# Designing a minibinder for a molybdopterin synthase sulfur carrier subunit

The target is the molybdopterin synthase sulfur carrier subunit from Acidobacteriota.

Target sequence: MHIDVLYFGVLKELFQTSQTQVELPGGANVGELVNLLQKTTSNQTSPWRSLAVAVNREYAGMDTMLQDGDEVALLPPVSGGSPCA

Starting minibinder: SYALRALRRAARLGGEAARRYARDQVVEFRFLRKMFELGQAREGVIEEAREMYEVYRAHRELTLRILRRYMSRREFREYLEFMEFLRRRFEQ

Folding the sequences together gives this model.
């Protein structure tokens, strides 16, 4: 199944893009998606620990099941953001 | 910031890079707008909207040139309406 992932905050820097399409096995949940993406970033834990996730524009927990074509927005904690220039 | 670099890359390279930038902007502004409409714009969403608005405000002519060319007429109108909503929220 294919998931449209939106990266916000520091994740845009980490992935060098604001969006990707990710392929997952059928029946995967949000937690499995996040785990896959975290491994792609050499298993850094900082932006992933307090991550907020929205599935189809509704906040969702890690156990939320995903379906083909779902939109998943990843919102890292803001307190880790840059100071104003 | 990533947002400003993405705009500058789109402006510098044009073509497919600019089309991709416009497509990404449509997806992002619609997500942010919907979260505000549902009353679910928490700190993370508000900061993302603020960054989008600040890049637009600081680079209005360049941003609009790219987006007008590569967004549909409806998408572009909705984008401008959202920027006006953000202006009222962040400046007044």
């Amino acid at each position: 199944m294919h998931i449209d992932v939106l990266y916000f905050g520091v994740l845009k820097e980490l992935f060098q893009t604001s969006q990707t399409q990710v392929e997952l096995p059928g029946g995967a949940n949000v937690g499995e998606l996040v785990n896959l993406l975290q491994k792609t970033t050499s298993n850094q834990t900082s932006p992933w620990r307090s991550l907020a996730v929205a599935v189809n524009r509704e906040y969702a927990g890690m156990d939320t099941m995903l379906q083909d074509g779902d939109e998943v927005a990843l919102l890292p904690p803001v307190s880790g953001g840059s100071p104003c220039a | 910031s990533y947002a400003l670099r993405a705009l500058r890359r789109a402006a510098r390279l044009g073509g497919e890079a600019a089309r991709r930038y416009a497509r990404d902007q449509v997806v992002e502004f619609r997500f942010l707008r919907k979260m505000f409409e549902l009353g679910q714009a928490r700190e993370g969403v508000i900061e993302e909207a603020r960054e989008m608005y600040e890049v637009y405000r600081a680079h209005r002519e360049l941003t609009l040139r790219i987006l007008r060319r590569y967004m549909s007429r409806r998408e572009f109108r909705e984008y401008l309406e959202f920027m006006e909503f953000l202006r009222r929220r962040f400046e007044q």

All structures and changes in binding described here are computed predictions, not measurements.

## Trial 1: F31H

In the starting design, our first parent, Phe31 on the binder's second helix rests against target Leu6, Phe8, Ala54, Arg57 and Ala73. What happens if it becomes histidine?

Predicted binding is much weaker, and the mutation is dropped. His31 gains a hydrogen bond to target Glu71 but loses Ala54. A smaller, polar ring probably suits this largely hydrophobic patch poorly.

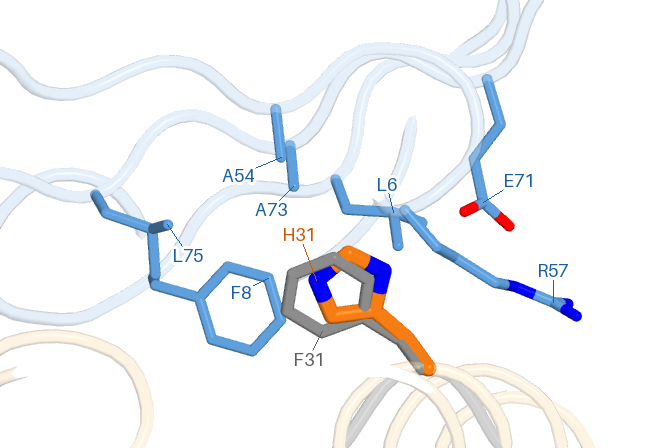
F31H, with the old side chain in gray, the new one in orange and target residues, including Leu6, Phe8, Ala54 and Glu71, in blue. In every panel, a dashed line is a polar contact in that particular model; the discussion ignores those that don't recur across predictions.

## Trial 2: G44E

Gly44, on the binder's third helix, only grazes target Leu75 and Val78. What does a glutamate do here?

It is predicted to improve binding, so G44E joins the parent. Glu44 lies against target Leu75, which binder Phe31 now reaches too. The side chain probably fills space that glycine leaves empty, and it may also steady the helix.

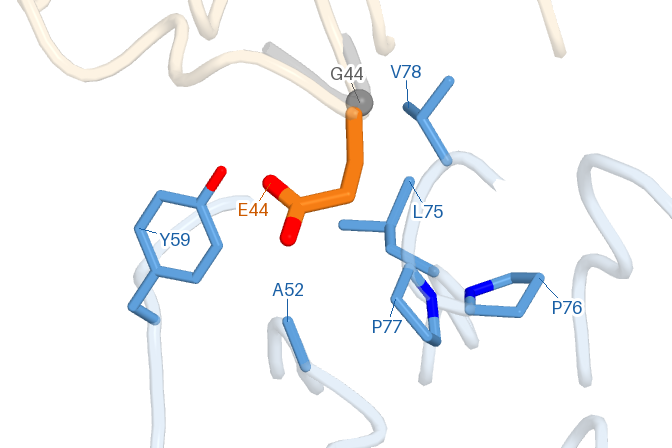
G44E near target Ala52, Tyr59, Leu75 and Val78.

## Trial 3: Y2L

Tyr2, on the binder's first helix, covers target Lys12, Glu13, Gln16 and Thr17, with a backbone hydrogen bond to Glu13. How does leucine compare?

Predicted binding is weaker, and Tyr2 stays. Leu2 touches only target Val10 and Glu13, while binder Arg20 and Asp24 lose hydrogen bonds to target Gln19. The broad tyrosine ring may help seat this side of the binder.

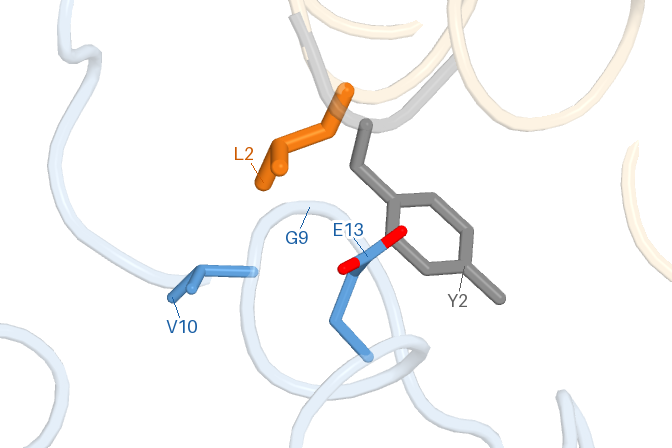
Y2L near target Gly9, Val10 and Glu13, with the old binder overlaid on the new pose.

## Trial 4: M35A

Met35, on the binder's second helix, leans on target Arg57 and Tyr59. What follows from shortening it to alanine?

The mutation is predicted to impair binding and is discarded. Ala35 makes no lasting contact with the target, and binder Phe31 loses target Leu6. Methionine's length seems useful for bridging this gap.

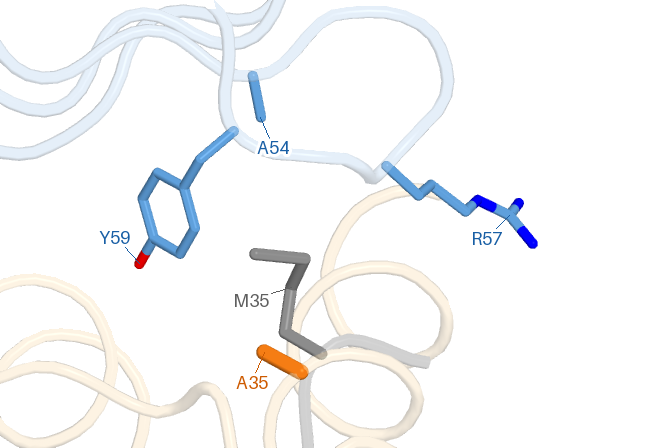
M35A beside target Ala54, Arg57 and Tyr59.

## Trial 5: E28T + L38R

On the binder's second helix, Glu28 touches target Phe8, forms a salt bridge with Lys12 and hydrogen-bonds to Ser18. Leu38 just brushes target Arg57. How do threonine at 28 and arginine at 38 fare together?

Predicted binding is stronger, and both enter the parent. Thr28 keeps only the Phe8 contact, while binder Glu51 pairs with target Lys12. Arg38 hydrogen-bonds to the backbone of target Arg57. That bond could explain the gain, but this trial alone cannot separate the mutations.

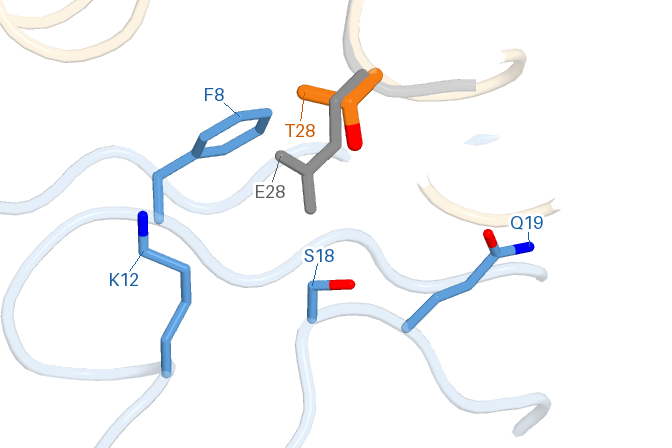
E28T, one of the pair, near target Phe8, Lys12, Ser18 and Gln19.

## Trial 6: T28E

Binder Thr28 sits against target Phe8. What if it reverts to glutamate while Arg38 remains?

The reversion is predicted to be advantageous and is kept. Glu28 recovers its bonds to target Lys12 and Ser18, and binder Glu48 and Glu51 give up their salt bridges to Lys12. Binder Glu44 also reaches target Ala52 and Tyr59. This parent differs from that of trial 2 only by L38R, so the earlier gain appears to belong to arginine, despite the threonine.

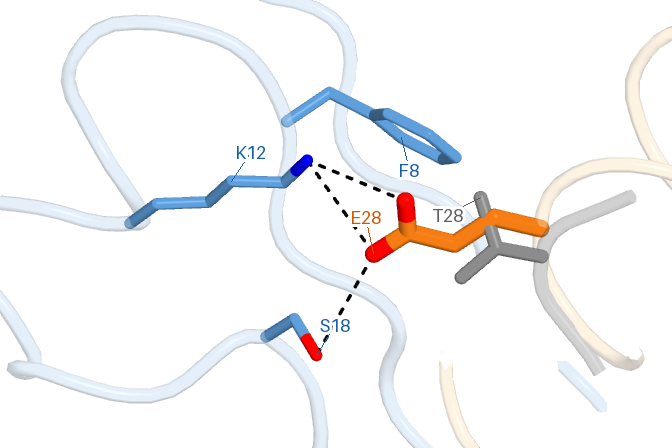
T28E with target Phe8, Lys12 and Ser18.

## Trial 7: F31I

Binder Phe31 now meets target Leu6, Phe8, Ala54, Arg57, Ala73 and Leu75. How does another hydrophobic residue, isoleucine, behave there?

It is predicted to be highly damaging, so Phe31 remains. Ile31 touches target Glu71 but misses Ala54, Ala73 and Leu75. Taken with the histidine result, this suggests that the site needs both the size and the nonpolar face of a phenyl ring.

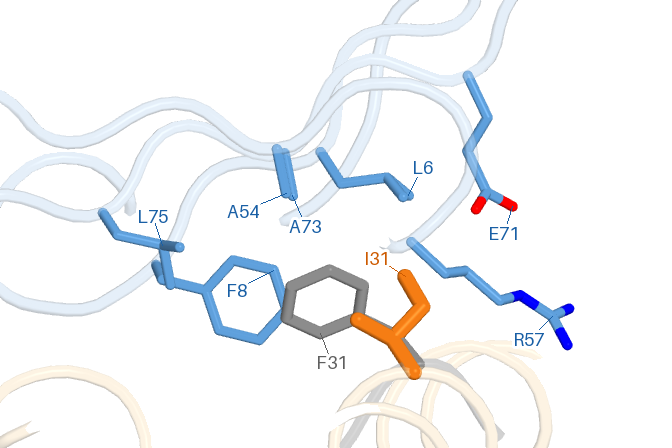
F31I among target Leu6, Phe8, Ala54, Ala73 and Leu75.

## Trial 8: Y2S + R38A

Binder Tyr2 spans target Lys12, Glu13, Gln16 and Thr17, and binder Arg38 bonds to the backbone of target Arg57. What is the effect of small side chains at both positions?

Predicted binding is far weaker, and neither is kept. Ser2 touches only target Glu13, and Ala38 has no persistent partner. Earlier trials suggest that both losses could matter, though their shares are unknown.

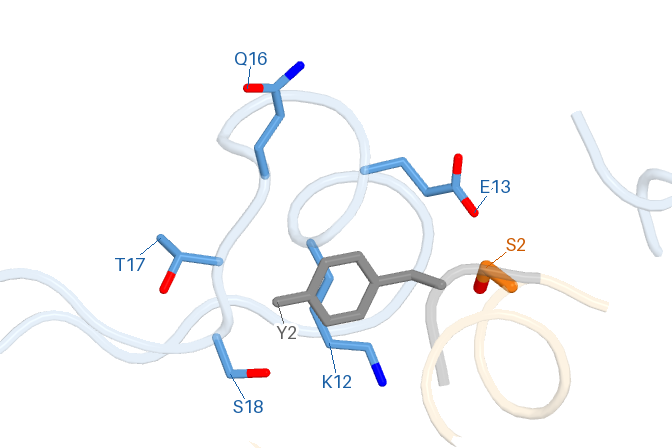
Y2S, one of the pair, near target Lys12, Glu13, Gln16 and Thr17.

## Trial 9: E48Y

Glu48, on the binder's third helix, contacts target Phe8 and hydrogen-bonds to the backbone of Gly9. What does tyrosine make of this position?

It is predicted to impair binding, leaving the parent unchanged. Tyr48 spreads across target Phe8, Gly9, Leu75, Pro76 and Val78, and bonds to the Pro76 backbone instead. Meanwhile, binder Glu28 loses its bond to target Ser18, and binder Glu43 loses target Val78. Disturbed neighbors, or the missing negative charge near target Lys12, may outweigh the wider contact.

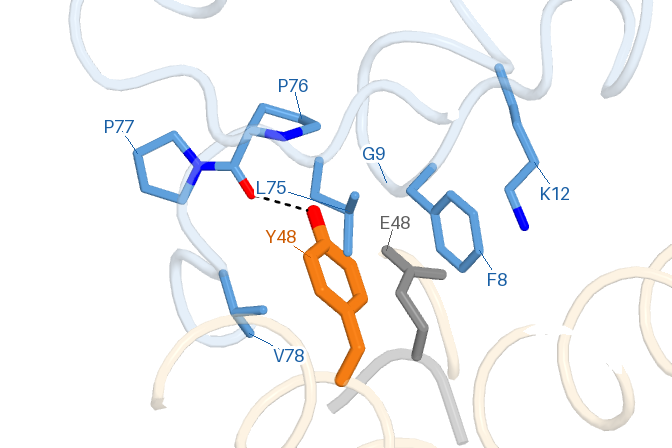
E48Y with target Phe8, Gly9, Leu75, Pro76 and Val78.

## Trial 10: E54Y

Glu54, further along the binder's third helix, has no consistent contact with the target. Does a tyrosine change anything?

Predicted binding is essentially unchanged, and the parent keeps Glu54. Tyr54 finds no lasting partner either, so the position probably lies outside the interface.

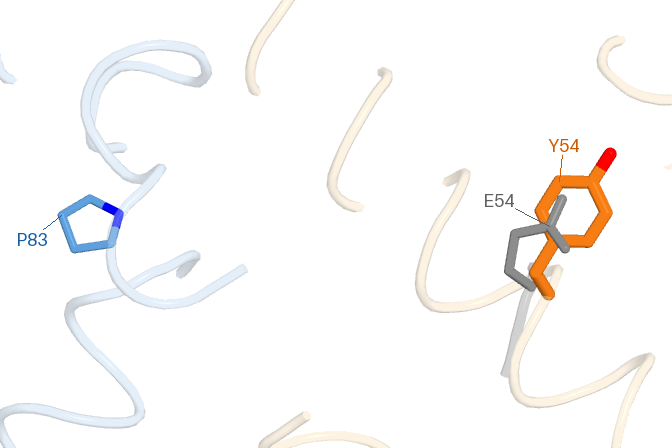
E54Y, shown with target Pro83.

## Trial 11: E44Q

Binder Glu44 nestles against target Ala52, Tyr59 and Leu75, and hydrogen-bonds to Tyr59. What happens with uncharged glutamine?

The mutation is predicted to be tolerated, with no clear gain, so Glu44 stays. Gln44 touches target Leu75 and Val78, while binder Gln40 makes a backbone hydrogen bond to target Tyr59. Filling the space beside Leu75 seems to matter more than charge.

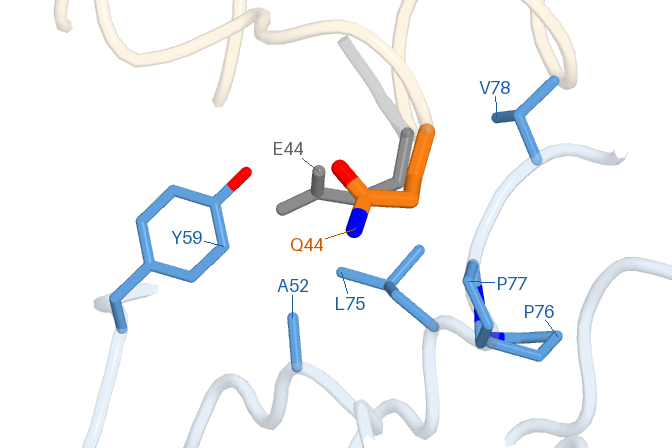
E44Q near target Ala52, Tyr59, Leu75 and Val78.

## Trial 12: R42M + E48N

Arg42, in the loop before the binder's third helix, lies against target Tyr59. Binder Glu48 meets target Phe8 and the Gly9 backbone. How does the design respond to methionine at 42 and asparagine at 48?

The pair is predicted to impair binding severely and is dropped. Both new residues keep those contacts, although binder Glu44 slips away from target Tyr59. The contacts hardly explain so large a change. The lost charges may matter, but neither mutation can be singled out.

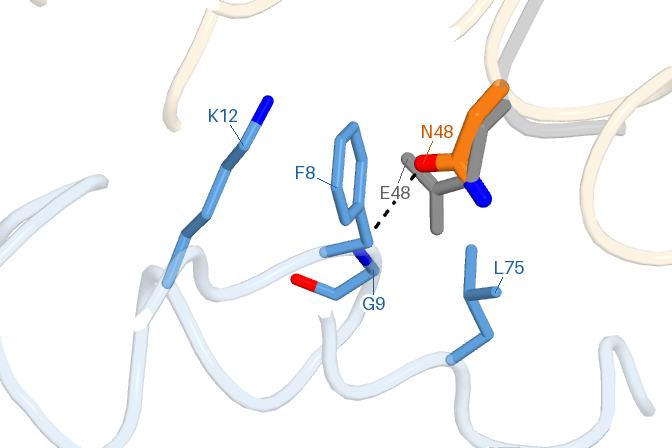
E48N, one of the pair, with target Phe8, Gly9, Lys12 and Leu75.

## Trial 13: R38L + R42K

Binder Arg38 bonds to the backbone of target Arg57, and binder Arg42 rests on target Tyr59. What comes of leucine at 38 and lysine at 42?

Predicted binding is much weaker, so both arginines remain. Leu38 cannot make the side-chain hydrogen bond and only skims Arg57, while Lys42 still touches Tyr59. Losing Arg38 probably contributes, given trials 5 and 6, but the lysine may carry a cost too.

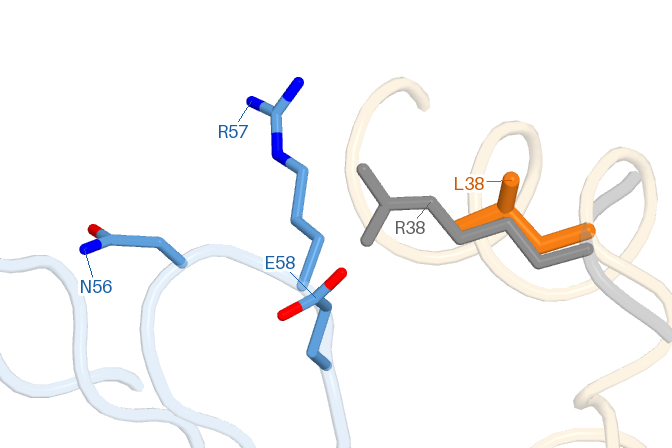
R38L, one of the pair, beside target Asn56, Arg57 and Glu58.

## Trial 14: V45I

Val45, on the binder's third helix, abuts target Leu75. How does the slightly larger isoleucine fare?

Predicted binding stays about the same, and Val45 is retained. Ile45 also meets Leu75, while binder Glu44 loses target Ala52. There seems to be room for an extra carbon, but little to gain from it.

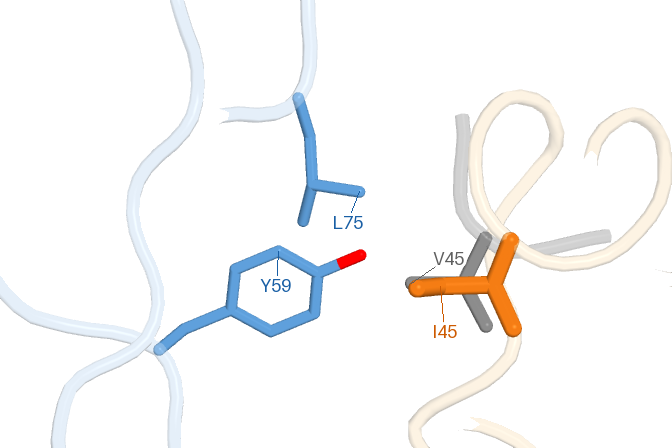
V45I with target Tyr59 and Leu75.

## Trial 15: E28K

Binder Glu28 touches target Phe8 and bonds to Lys12 and Ser18. What happens when lysine reverses its charge?

The mutation is predicted to be very damaging and is discarded. Lys28 touches target Phe8 and Ser18 and hydrogen-bonds to the Tyr7 backbone, but its positive charge sits close to Lys12. Repulsion is the likely problem, even though binder Glu48 and Glu51 now pair with that target lysine.

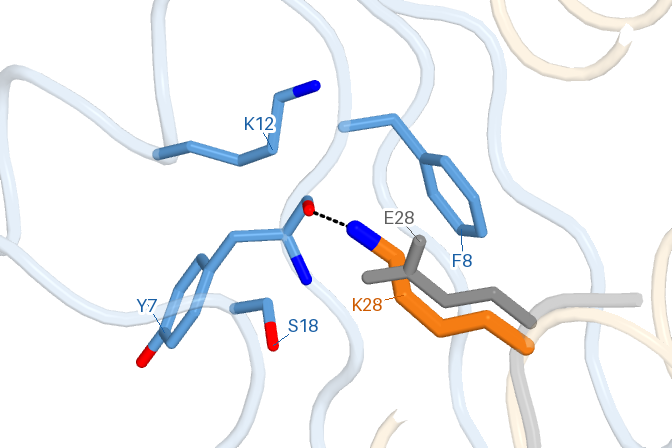
E28K near target Tyr7, Phe8, Lys12 and Ser18.

## Trial 16: V45Y

Binder Val45 makes its contact with target Leu75. What does an aromatic tyrosine do in its place?

Predicted binding is far weaker, and the parent stands. Tyr45 still touches Leu75, but binder Gln40, Glu43 and Glu44 lose target Tyr59, Val78 and Ala52, respectively. Unlike isoleucine, the ring is probably bulky enough to push its neighbors out of position.

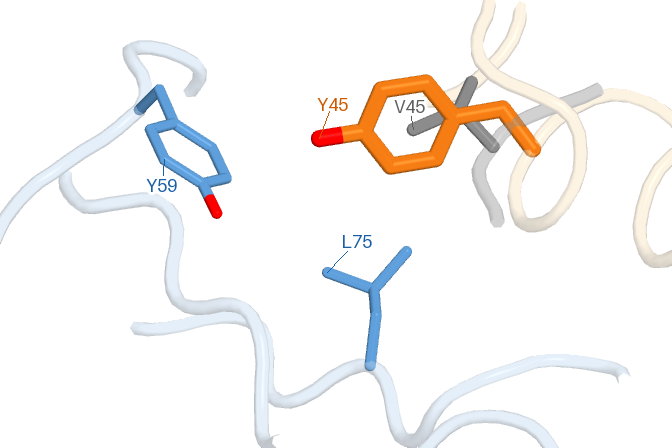
V45Y with target Tyr59 and Leu75.

## Trial 17: S1D + V27Y

Ser1, at the binder's N-terminus, has only a glancing contact with target Glu13. Val27, on the binder's second helix, fits against target Leu6 and Gln19. How do aspartate at 1 and tyrosine at 27 perform?

Together they are predicted to impair binding, and neither is kept. Asp1 remains at the fringe of Glu13, while Tyr27 keeps Gln19 but loses Leu6. The lost hydrophobic contact is a plausible cause, as is a negative charge near Glu13, and the trial cannot distinguish them.

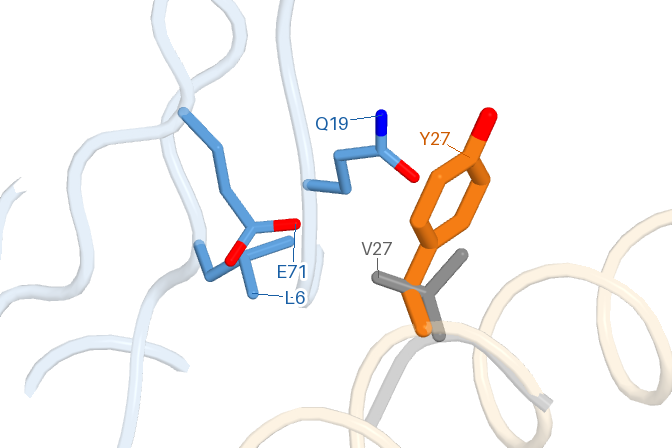
V27Y, one of the pair, near target Leu6, Gln19 and Glu71.

## The resulting design

The best design is the parent from trial 6, carrying L38R + G44E. Its predicted binding is much stronger than that of the starting design, and its interface is modelled with confidence.

Final sequence: SYALRALRRAARLGGEAARRYARDQVVEFRFLRKMFERGQAREEVIEEAREMYEVYRAHRELTLRILRRYMSRREFREYLEFMEFLRRRFEQ

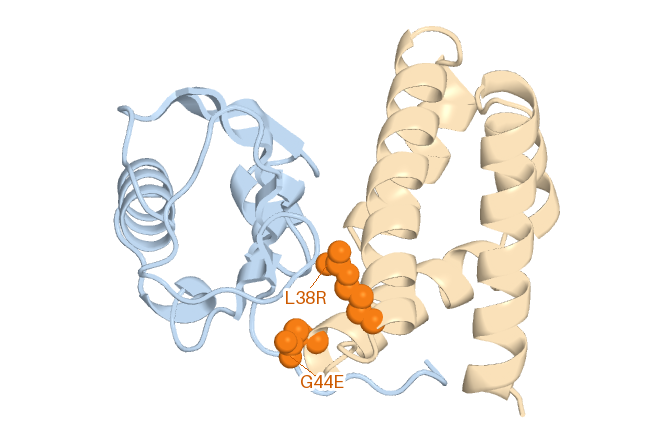
The whole final complex, with the target in pale blue, the binder in pale orange and the side chains that differ from the start as orange spheres.

## What this target wants from a binder

The predictions favor phenylalanine at binder position 31, covering the hydrophobic patch around target Leu6, Phe8, Ala54, Ala73 and Leu75. Beside it, they favor glutamate at 28, facing target Lys12 and Ser18. Toward one edge, Tyr2 covers target Lys12, Glu13, Gln16 and Thr17. Toward the other, Met35 reaches target Arg57 and Tyr59, and Arg38 bonds to the Arg57 backbone.

On the binder's third helix, the predictions favor glutamate or glutamine at 44 and a compact hydrophobic residue, valine or isoleucine, at 45, both against target Leu75. Glutamate is preferred to tyrosine at 48. Binder Val27 and Arg42 are sensible to keep, although each is changed only alongside another mutation.

The predictions argue against a positive charge at binder position 28, smaller side chains at 2, 31 or 35, and tyrosine at 45 or 48. An added hydrogen bond or a wider contact does not ensure stronger predicted binding, especially when it costs the contacts already in place.